# Nanobody variants against the PH domain of human pleckstrin homology domain-containing family B member 2

Target PH domain: AFVKSGWLLRQSTILKRWKKNWFDLWSDGHLIYYDDQTRQNIEDKVHMPMDCINIRTGQECRDTQPPDGKSKDCMLQIVCRDGKTISLCAESTDDCLAWKFTLQDSRT

Starting nanobody, numbered sequentially rather than by an antibody scheme: QLQLVESGGGLVQAGGSLRLSCTASGSTLLMGWFRQGPGKEREFVAVISVSSGNTYYVDSVKGRFTISRDNAKNTLYLQMNSLKSEDTAVYYCAAISVYYPPYLYWGKGTRVTVSS

Folding the sequences together gives this model.
């Protein structure tokens, strides 16, 4: 079952541009993201228990700036075992906290 | 709309204990406590997953605070032991609903004052 679904801005790796993706967090710890809410085109996935070694939020975020018009308090990063960092920006500070806690819970 | 009502705040001497309660009007995925001290930003204290029972705490309260939940009463608790003056704050209940838009809902807060 889904734990949380919704839009997040995700920063591309090469050009550092912000792209809107639809994210599904599943109760088994899979985080899957798509081009949009139709879920027709998977962009990538993360297995939170196996792949995630840290979650940074707000001022903890490194090597990134929020998108124009967004507070750093909306920022979160998923740090992965393979060295990848997924930089994200939520719609609001409350949404960022909701993503943080559901993602942290999914690691276990 | 999910409604959250806190209670149990008050004045307590350092070293003492208080138990906070929060009753939710509907089903939740996660419930937790935040606090805001004088002149400070609101900070995370503790959270519990309703389904898994997993708990998470800020380092400054580990070993002193215990978060728990009574599923039958739909009530969240925070047992606060060995209280310190730096624990003085307004404590807010927060929750993520299963049936409402999936964002964080807040209570109105309950004041805790720890005196020397």
């Amino acid at each position: 079952a889904f734990v949380k679904s919704g839009w997040l801005l995700r920063q591309s790796t090469i050009l550092k541009r912000w792209k809107k993706n639809w994210f599904d967090l599943w109760s088994d710890g899979h985080l899957i993201y798509y081009d949009d809410q139709t879920r027709q085109n998977i962009e990538d996935k993360v297995h939170m228990p196996m792949d995630c070694i840290n979650i940074r939020t707000g001022q903890e975020c490194r090597d990134t700036q929020p998108p124009d018009g967004k507070s750093k308090d909306c920022m979160l990063q998923i740090v992965c075992r393979d060295g990848k960092t997924i930089s994200l920006c939520a719609e609001s500070t409350d949404d960022c906290l909701a993503w943080k806690f559901t993602l942290q819970d999914s690691r276990t | 709309q999910l409604q959250l009502v806190e209670s149990g705040g008050g004045l307590v001497q350092a070293g003492g204990s208080l138990r906070l309660s929060c009753t939710a009007s509907g089903s939740t995925l996660l419930m937790g406590w935040f606090r805001q001290g004088p002149g400070k930003e609101r900070e995370f204290v503790a959270v519990i997953s309703v389904s898994s029972g997993n708990t998470y705490y800020v380092d400054s309260v580990k070993g002193r605070f215990t978060i728990s939940r009574d599923n039958a009463k739909n009530t969240l608790y925070l047992q606060m032991n060995s209280l310190k003056s730096e624990d003085t704050a307004v404590y807010y209940c927060a929750a993520i609903s299963v049936y409402y838009p999936p964002y964080l809902y807040w209570g109105k807060g309950t004041r805790v004052t720890v005196s020397s």

All structures and binding outcomes described here are computed predictions, and none comes from an experiment.

1. What does I96L do to the starting binder, which serves as the first reference? Predicted binding is essentially unchanged, and the edit is not kept. Leucine rests against Ala98 on a target helix just as isoleucine does, which suggests that either branching pattern suits this nonpolar contact.

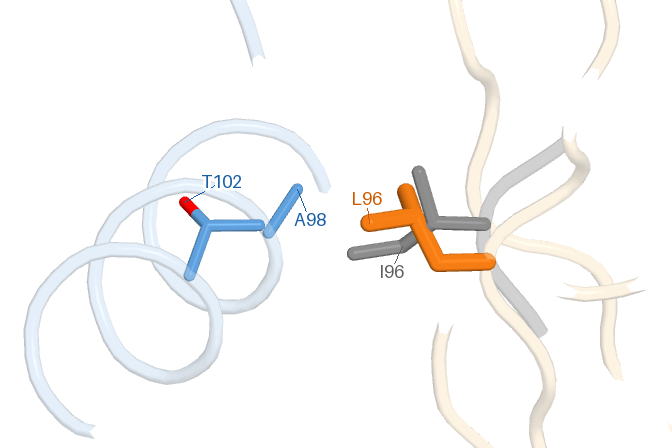
The I96L edit near target Ala98 and Thr102, with the old side chain in gray, the new one in orange and target residues in blue. Here and below, any dashes link polar atoms that lie close in one sampled model; the discussion ignores those that don't recur across predictions.

2. How does I96S fare at the same position? It ranks far worse than the reference. Isoleucine lies against target Ala98, whereas the serine variant cannot be placed reliably on the target. A small polar side chain probably supplies too little hydrophobic surface here.

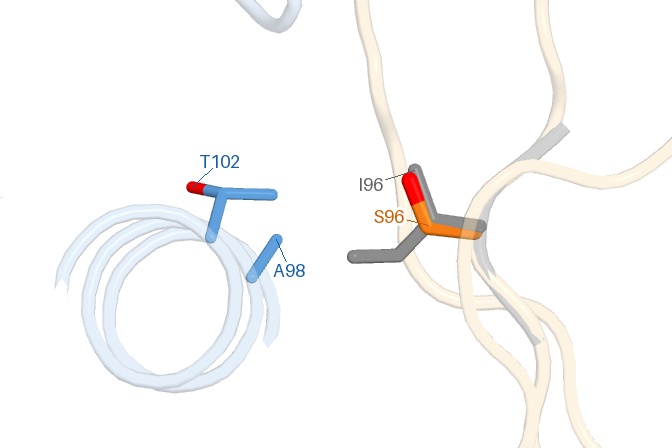
I96S laid onto the reference pose, beside target Ala98 and Thr102.

3. What follows from P101T, in the binder's CDR3 loop? The variant ranks better and becomes the reference, so Thr101 is carried forward. Neither proline nor threonine touches the target consistently, so the contacts do not explain the result. Removing proline's backbone constraint may help the loop settle.

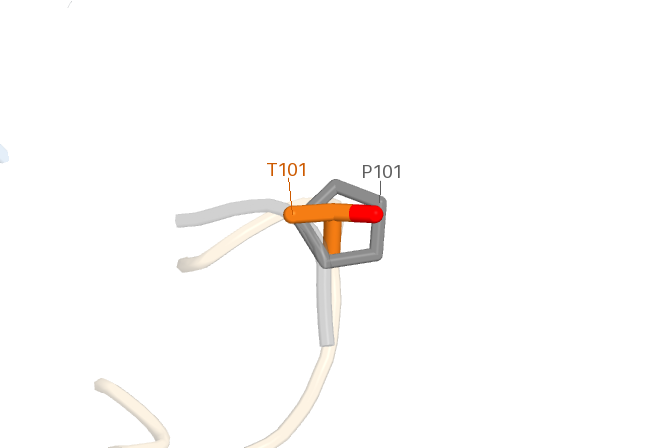
The P101T edit, with no target residue near enough to be drawn.

4. Where does L104D rank against this new reference? It ranks lower. Binder Leu104 sits against target Asp94 and Leu97, and with aspartate no dependable complex emerges. The edit likely gives up hydrophobic contact with Leu97 while bringing a negative charge toward that of Asp94.

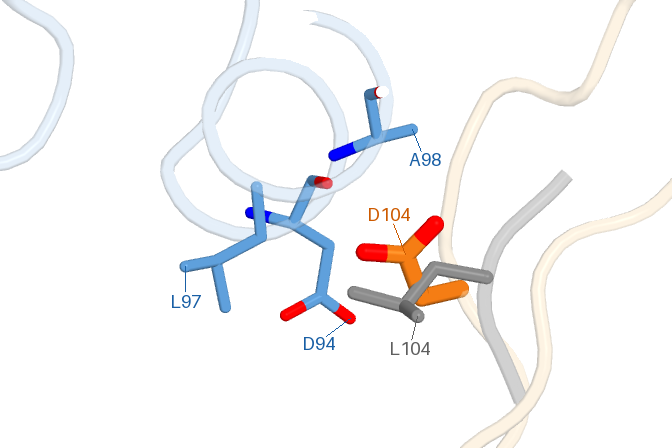
L104D superposed on the reference pose, with target Asp94, Leu97 and Ala98.

5. What is the effect of N54S, in the binder's CDR2 loop? It brings a large predicted loss. Asn54 hydrogen bonds to Thr108 at the end of the target chain, while the serine variant's placement is uncertain. Serine can also form hydrogen bonds, but it may lack the reach and geometry of the amide.

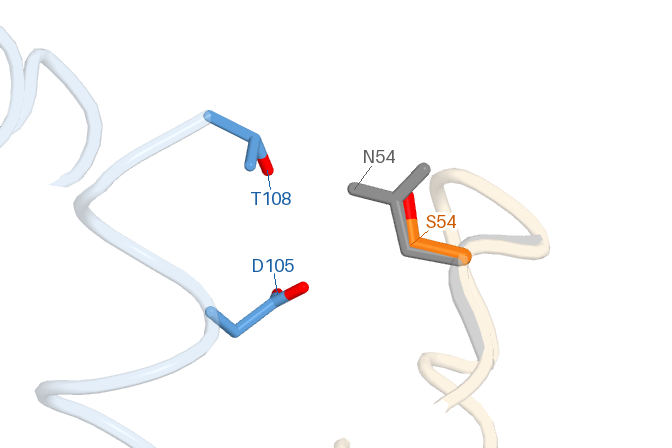
N54S laid onto the reference pose, near target Asp105 and Thr108.

6. How does the binder respond to S49Y? Predicted affinity is far lower. The hydroxyl of binder Ser49 hydrogen bonds to Asp105 on the target helix, and tyrosine leaves the model without a trustworthy pose. Its hydroxyl sits at the end of a bulky ring, which probably cannot fit so close to the helix.

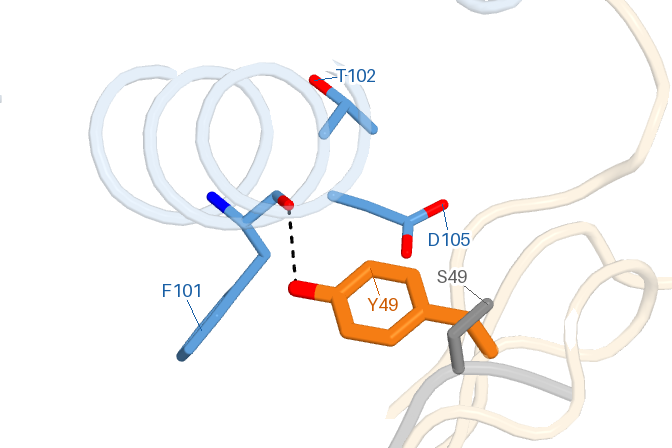
The S49Y edit with target Phe101, Thr102 and Asp105.

7. What happens with Y56D? The design ranks far worse. In the reference, binder Tyr56 donates a hydrogen bond to target Asp105, but the variant has no well-defined binding arrangement. A charged aspartate cannot donate that bond and would be expected to repel Asp105.

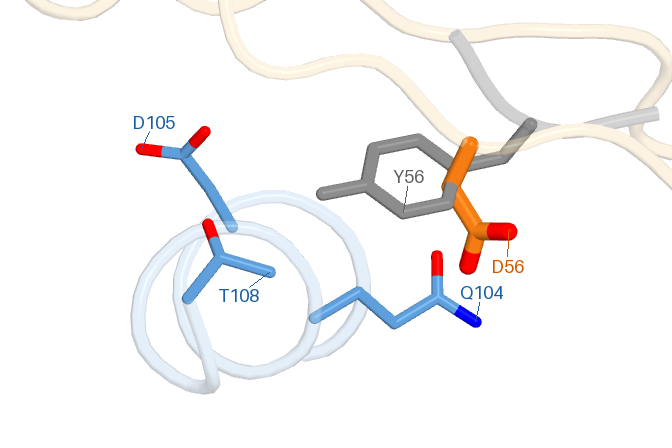
Y56D beside target Gln104, Asp105 and Thr108.

8. How does L29M, in the binder's CDR1 loop, compare with the reference? It ranks about the same, so Leu29 stays. Leucine only grazes target Val3 and Thr102, while the longer methionine settles against both. Fuller contact at this spot apparently adds little.

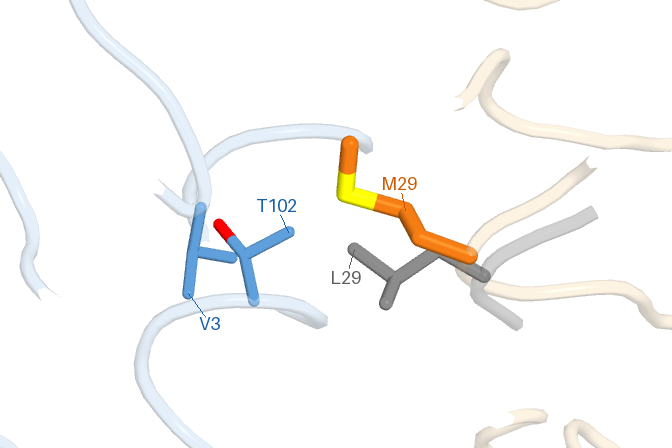
The L29M edit with target Val3 and Thr102.

9. What comes of Y103V, in CDR3? There is no clear predicted gain or loss, and the reference stands. Binder Tyr103 lies along Lys4 on a target strand, whereas valine merely brushes target Asp95. Binder Pro102 meanwhile gains a backbone hydrogen bond to Lys4, which may offset the missing ring.

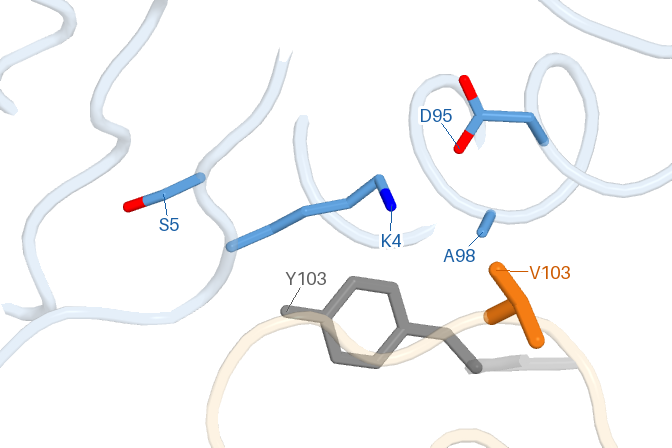
Y103V among target Lys4, Ser5, Asp95 and Ala98.

10. Where does Y56F leave the design? Predicted binding is about unchanged, and Tyr56 is retained. Phenylalanine cannot make tyrosine's hydrogen bond to target Asp105, but its ring leans on target Gln104 and Asp105, and binder Asn54 picks up a hydrogen bond to Asp105. The tyrosine hydroxyl thus seems dispensable.

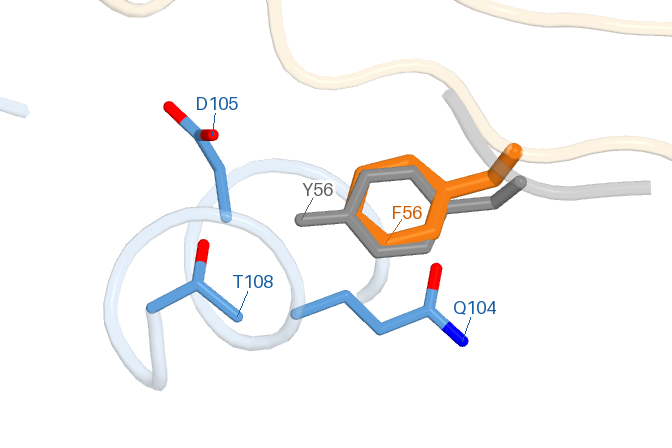
The Y56F edit near target Gln104, Asp105 and Thr108.

11. What does Y56K do at that position? Predicted binding is sharply reduced. Lysine might seem a natural partner for target Asp105, to which tyrosine hydrogen bonds, yet no convincing complex is modelled. Taken with Y56D, this suggests that the site tolerates neither sign of charge, perhaps because a charged group is costly to draw out of water.

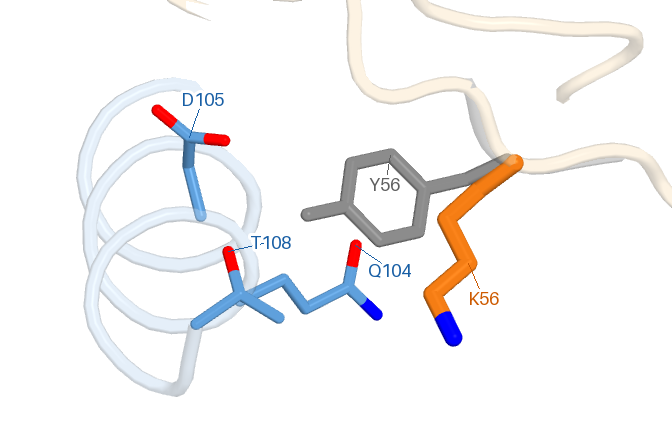
Y56K overlaid on the reference pose, with target Gln104, Asp105 and Thr108.

12. How does L30V, in CDR1, rank? It ranks far lower than the reference. Binder Leu30 spans Phe101, Thr102 and Asp105 on the target helix, and the valine variant finds no reliable placement. Valine is also hydrophobic, but it is shorter and branches nearer the backbone, so reach and shape probably matter here.

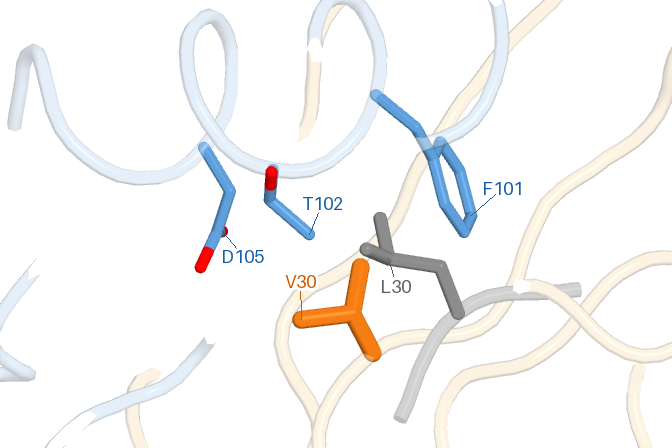
L30V alongside target Phe101, Thr102 and Asp105.

13. What results from L104K? Predicted affinity is lower. Leucine touches target Asp94 and Leu97, but lysine keeps only Asp94, and the binder shifts. Binder Phe34 loses target Phe101, and binder Trp106 loses both its contact with Leu97 and its hydrogen bond to Asp94. New contacts from binder Phe44, Asn54 and Tyr56, to target Leu97, Asp105 and Phe101 respectively, evidently do not compensate. Since aspartate also ranks lower, the position appears to prefer a hydrophobic residue.

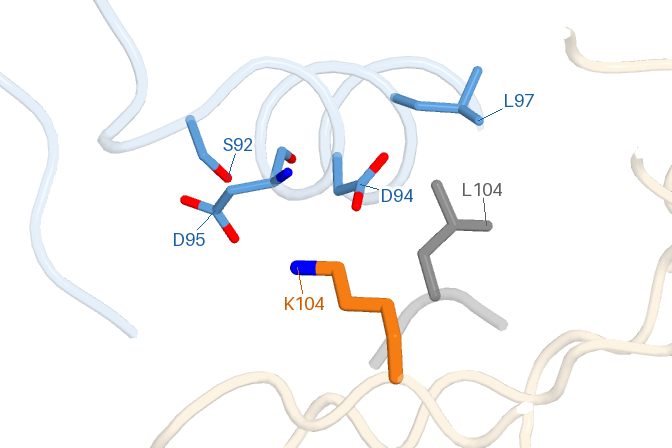
The L104K edit with target Ser92, Asp94, Asp95 and Leu97.

14. How does the design fare with N54H? It ranks far worse. The reference has a hydrogen bond from binder Asn54 to target Thr108, while the histidine variant's pose is too uncertain to read. With both a smaller and a larger polar replacement disfavored, this arrangement seems to depend on asparagine's particular size and shape.

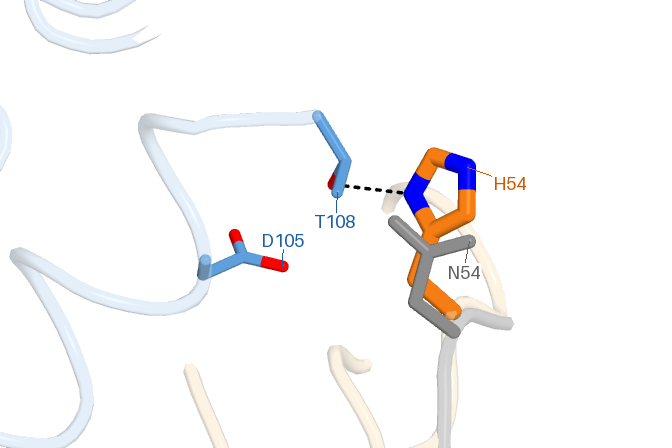
N54H next to target Asp105 and Thr108.

15. What does I96T do to predicted binding? It is greatly reduced. In the current reference, binder Ile96 contacts target Ala98 and Thr102, and threonine yields no credible pose. Threonine keeps the branch near the backbone but is shorter and polar, so, as with serine, a shortage of nonpolar bulk is the likely cause.

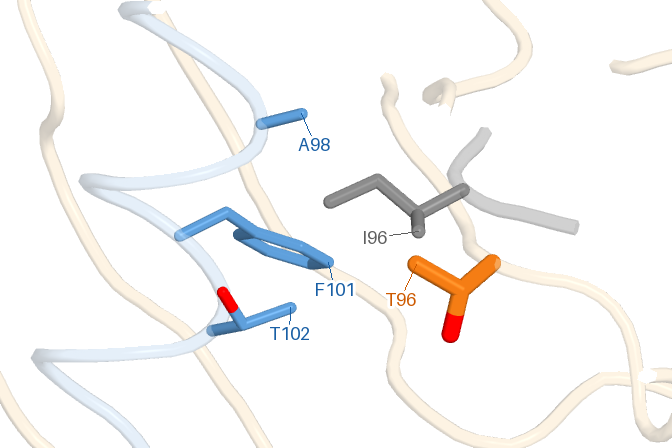
The I96T edit with target Ala98, Phe101 and Thr102.

16. How does Y56E compare with the reference? The result is a large predicted loss. Glutamate replaces tyrosine's hydrogen bond donor with a negative charge near target Asp105, and the binder can no longer be positioned with confidence. Its extra length over aspartate does not help, again pointing to charge as the problem.

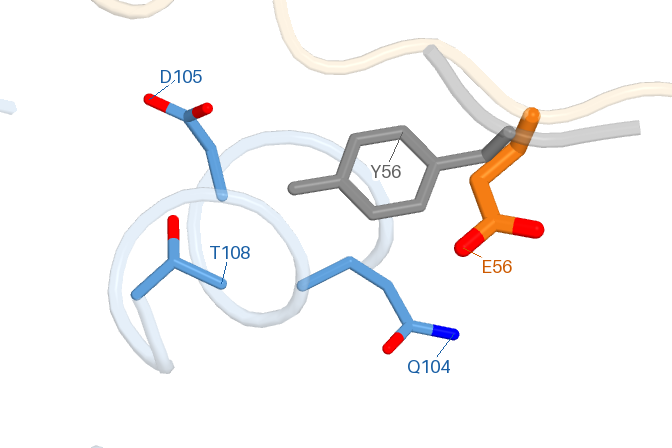
Y56E near target Gln104, Asp105 and Thr108.

17. What is the outcome of S49A? The variant ranks lower. Alanine still touches target Asp105 but cannot make serine's hydrogen bond to it. Binder Asn54 gains a hydrogen bond to Asp105, while binder Trp106 loses contact with target Leu97. The penalty is milder than with tyrosine, suggesting that the hydroxyl helps in this pose and that small size matters even more.

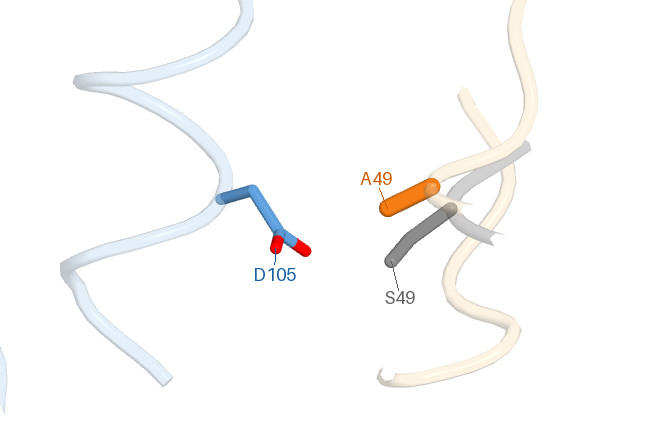
The S49A edit beside target Asp105.

18. What happens with Y56N? It ranks far better and becomes the reference. In place of tyrosine's hydrogen bond to target Asp105, asparagine nestles against target Gln104 and Thr108, and the binder shifts. Binder Glu41 now meets the target loop at Gly58 and Gln59, hydrogen bonding to the Gln59 backbone. Binder Phe34 leaves target Leu97, and binder Ser49 and Asn54 lose their hydrogen bonds to target Asp105 and Thr108, respectively. A compact, neutral side chain may permit a better overall fit, and the contrast with the similarly sized aspartate supports a role for neutrality.

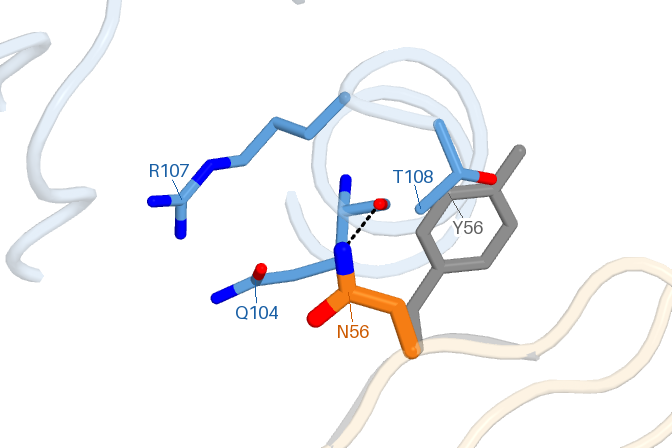
Y56N with the previous binder laid onto the new pose, showing target Gln104, Arg107 and Thr108.

The best design overall carries P101T and Y56N. It ranks far higher than the start, and its interface is predicted with confidence.

Final nanobody: QLQLVESGGGLVQAGGSLRLSCTASGSTLLMGWFRQGPGKEREFVAVISVSSGNTNYVDSVKGRFTISRDNAKNTLYLQMNSLKSEDTAVYYCAAISVYYTPYLYWGKGTRVTVSS

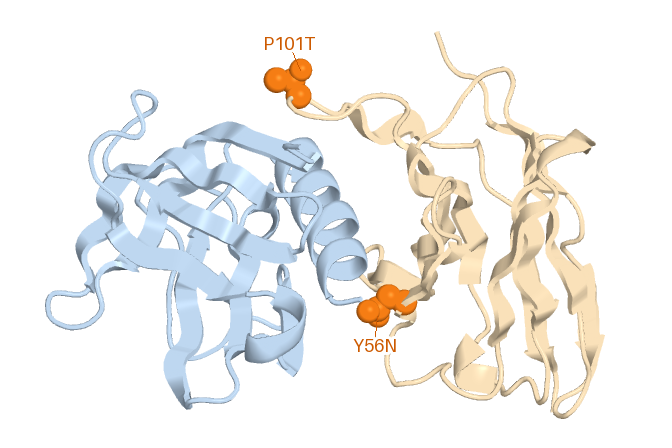
The whole final complex, with the target in pale blue, the binder in pale orange and the side chains changed by P101T and Y56N as orange spheres.

The predictions favor a binder that covers the target helix around Leu97, Ala98 and Phe101 with hydrophobic side chains. In the final model, binder Leu30, Phe34, Phe44, Val47, Ile96 and Leu104 gather around target Phe101, while binder Leu104 and Trp106 cover target Leu97. Among the residues tried, the preference is for leucine at binder positions 30 and 104, and isoleucine or leucine at 96. Beside this patch, binder Tyr99, Tyr100 and Pro102 lie along the target from Phe2 to Ser5, with Tyr100 bonding backbone to backbone with Val3 and Ser5, although no trial alters these binder residues.

Near target Gln104, Asp105 and Thr108, the predictions favor uncharged side chains, above all asparagine at binder position 56. Serine at 49 and asparagine at 54 outrank their replacements in the Tyr56 background, though their hydrogen bonds to the target are absent from the final pose. Threonine is preferred to proline at binder position 101 without any steady contact, and positions 29 and 103 tolerate the edits tried. The changes to avoid in the binder, by these predictions, are charge of either sign at 56 or 104, a small polar residue at 96, a shorter side chain at 30 and a bulky one at 49.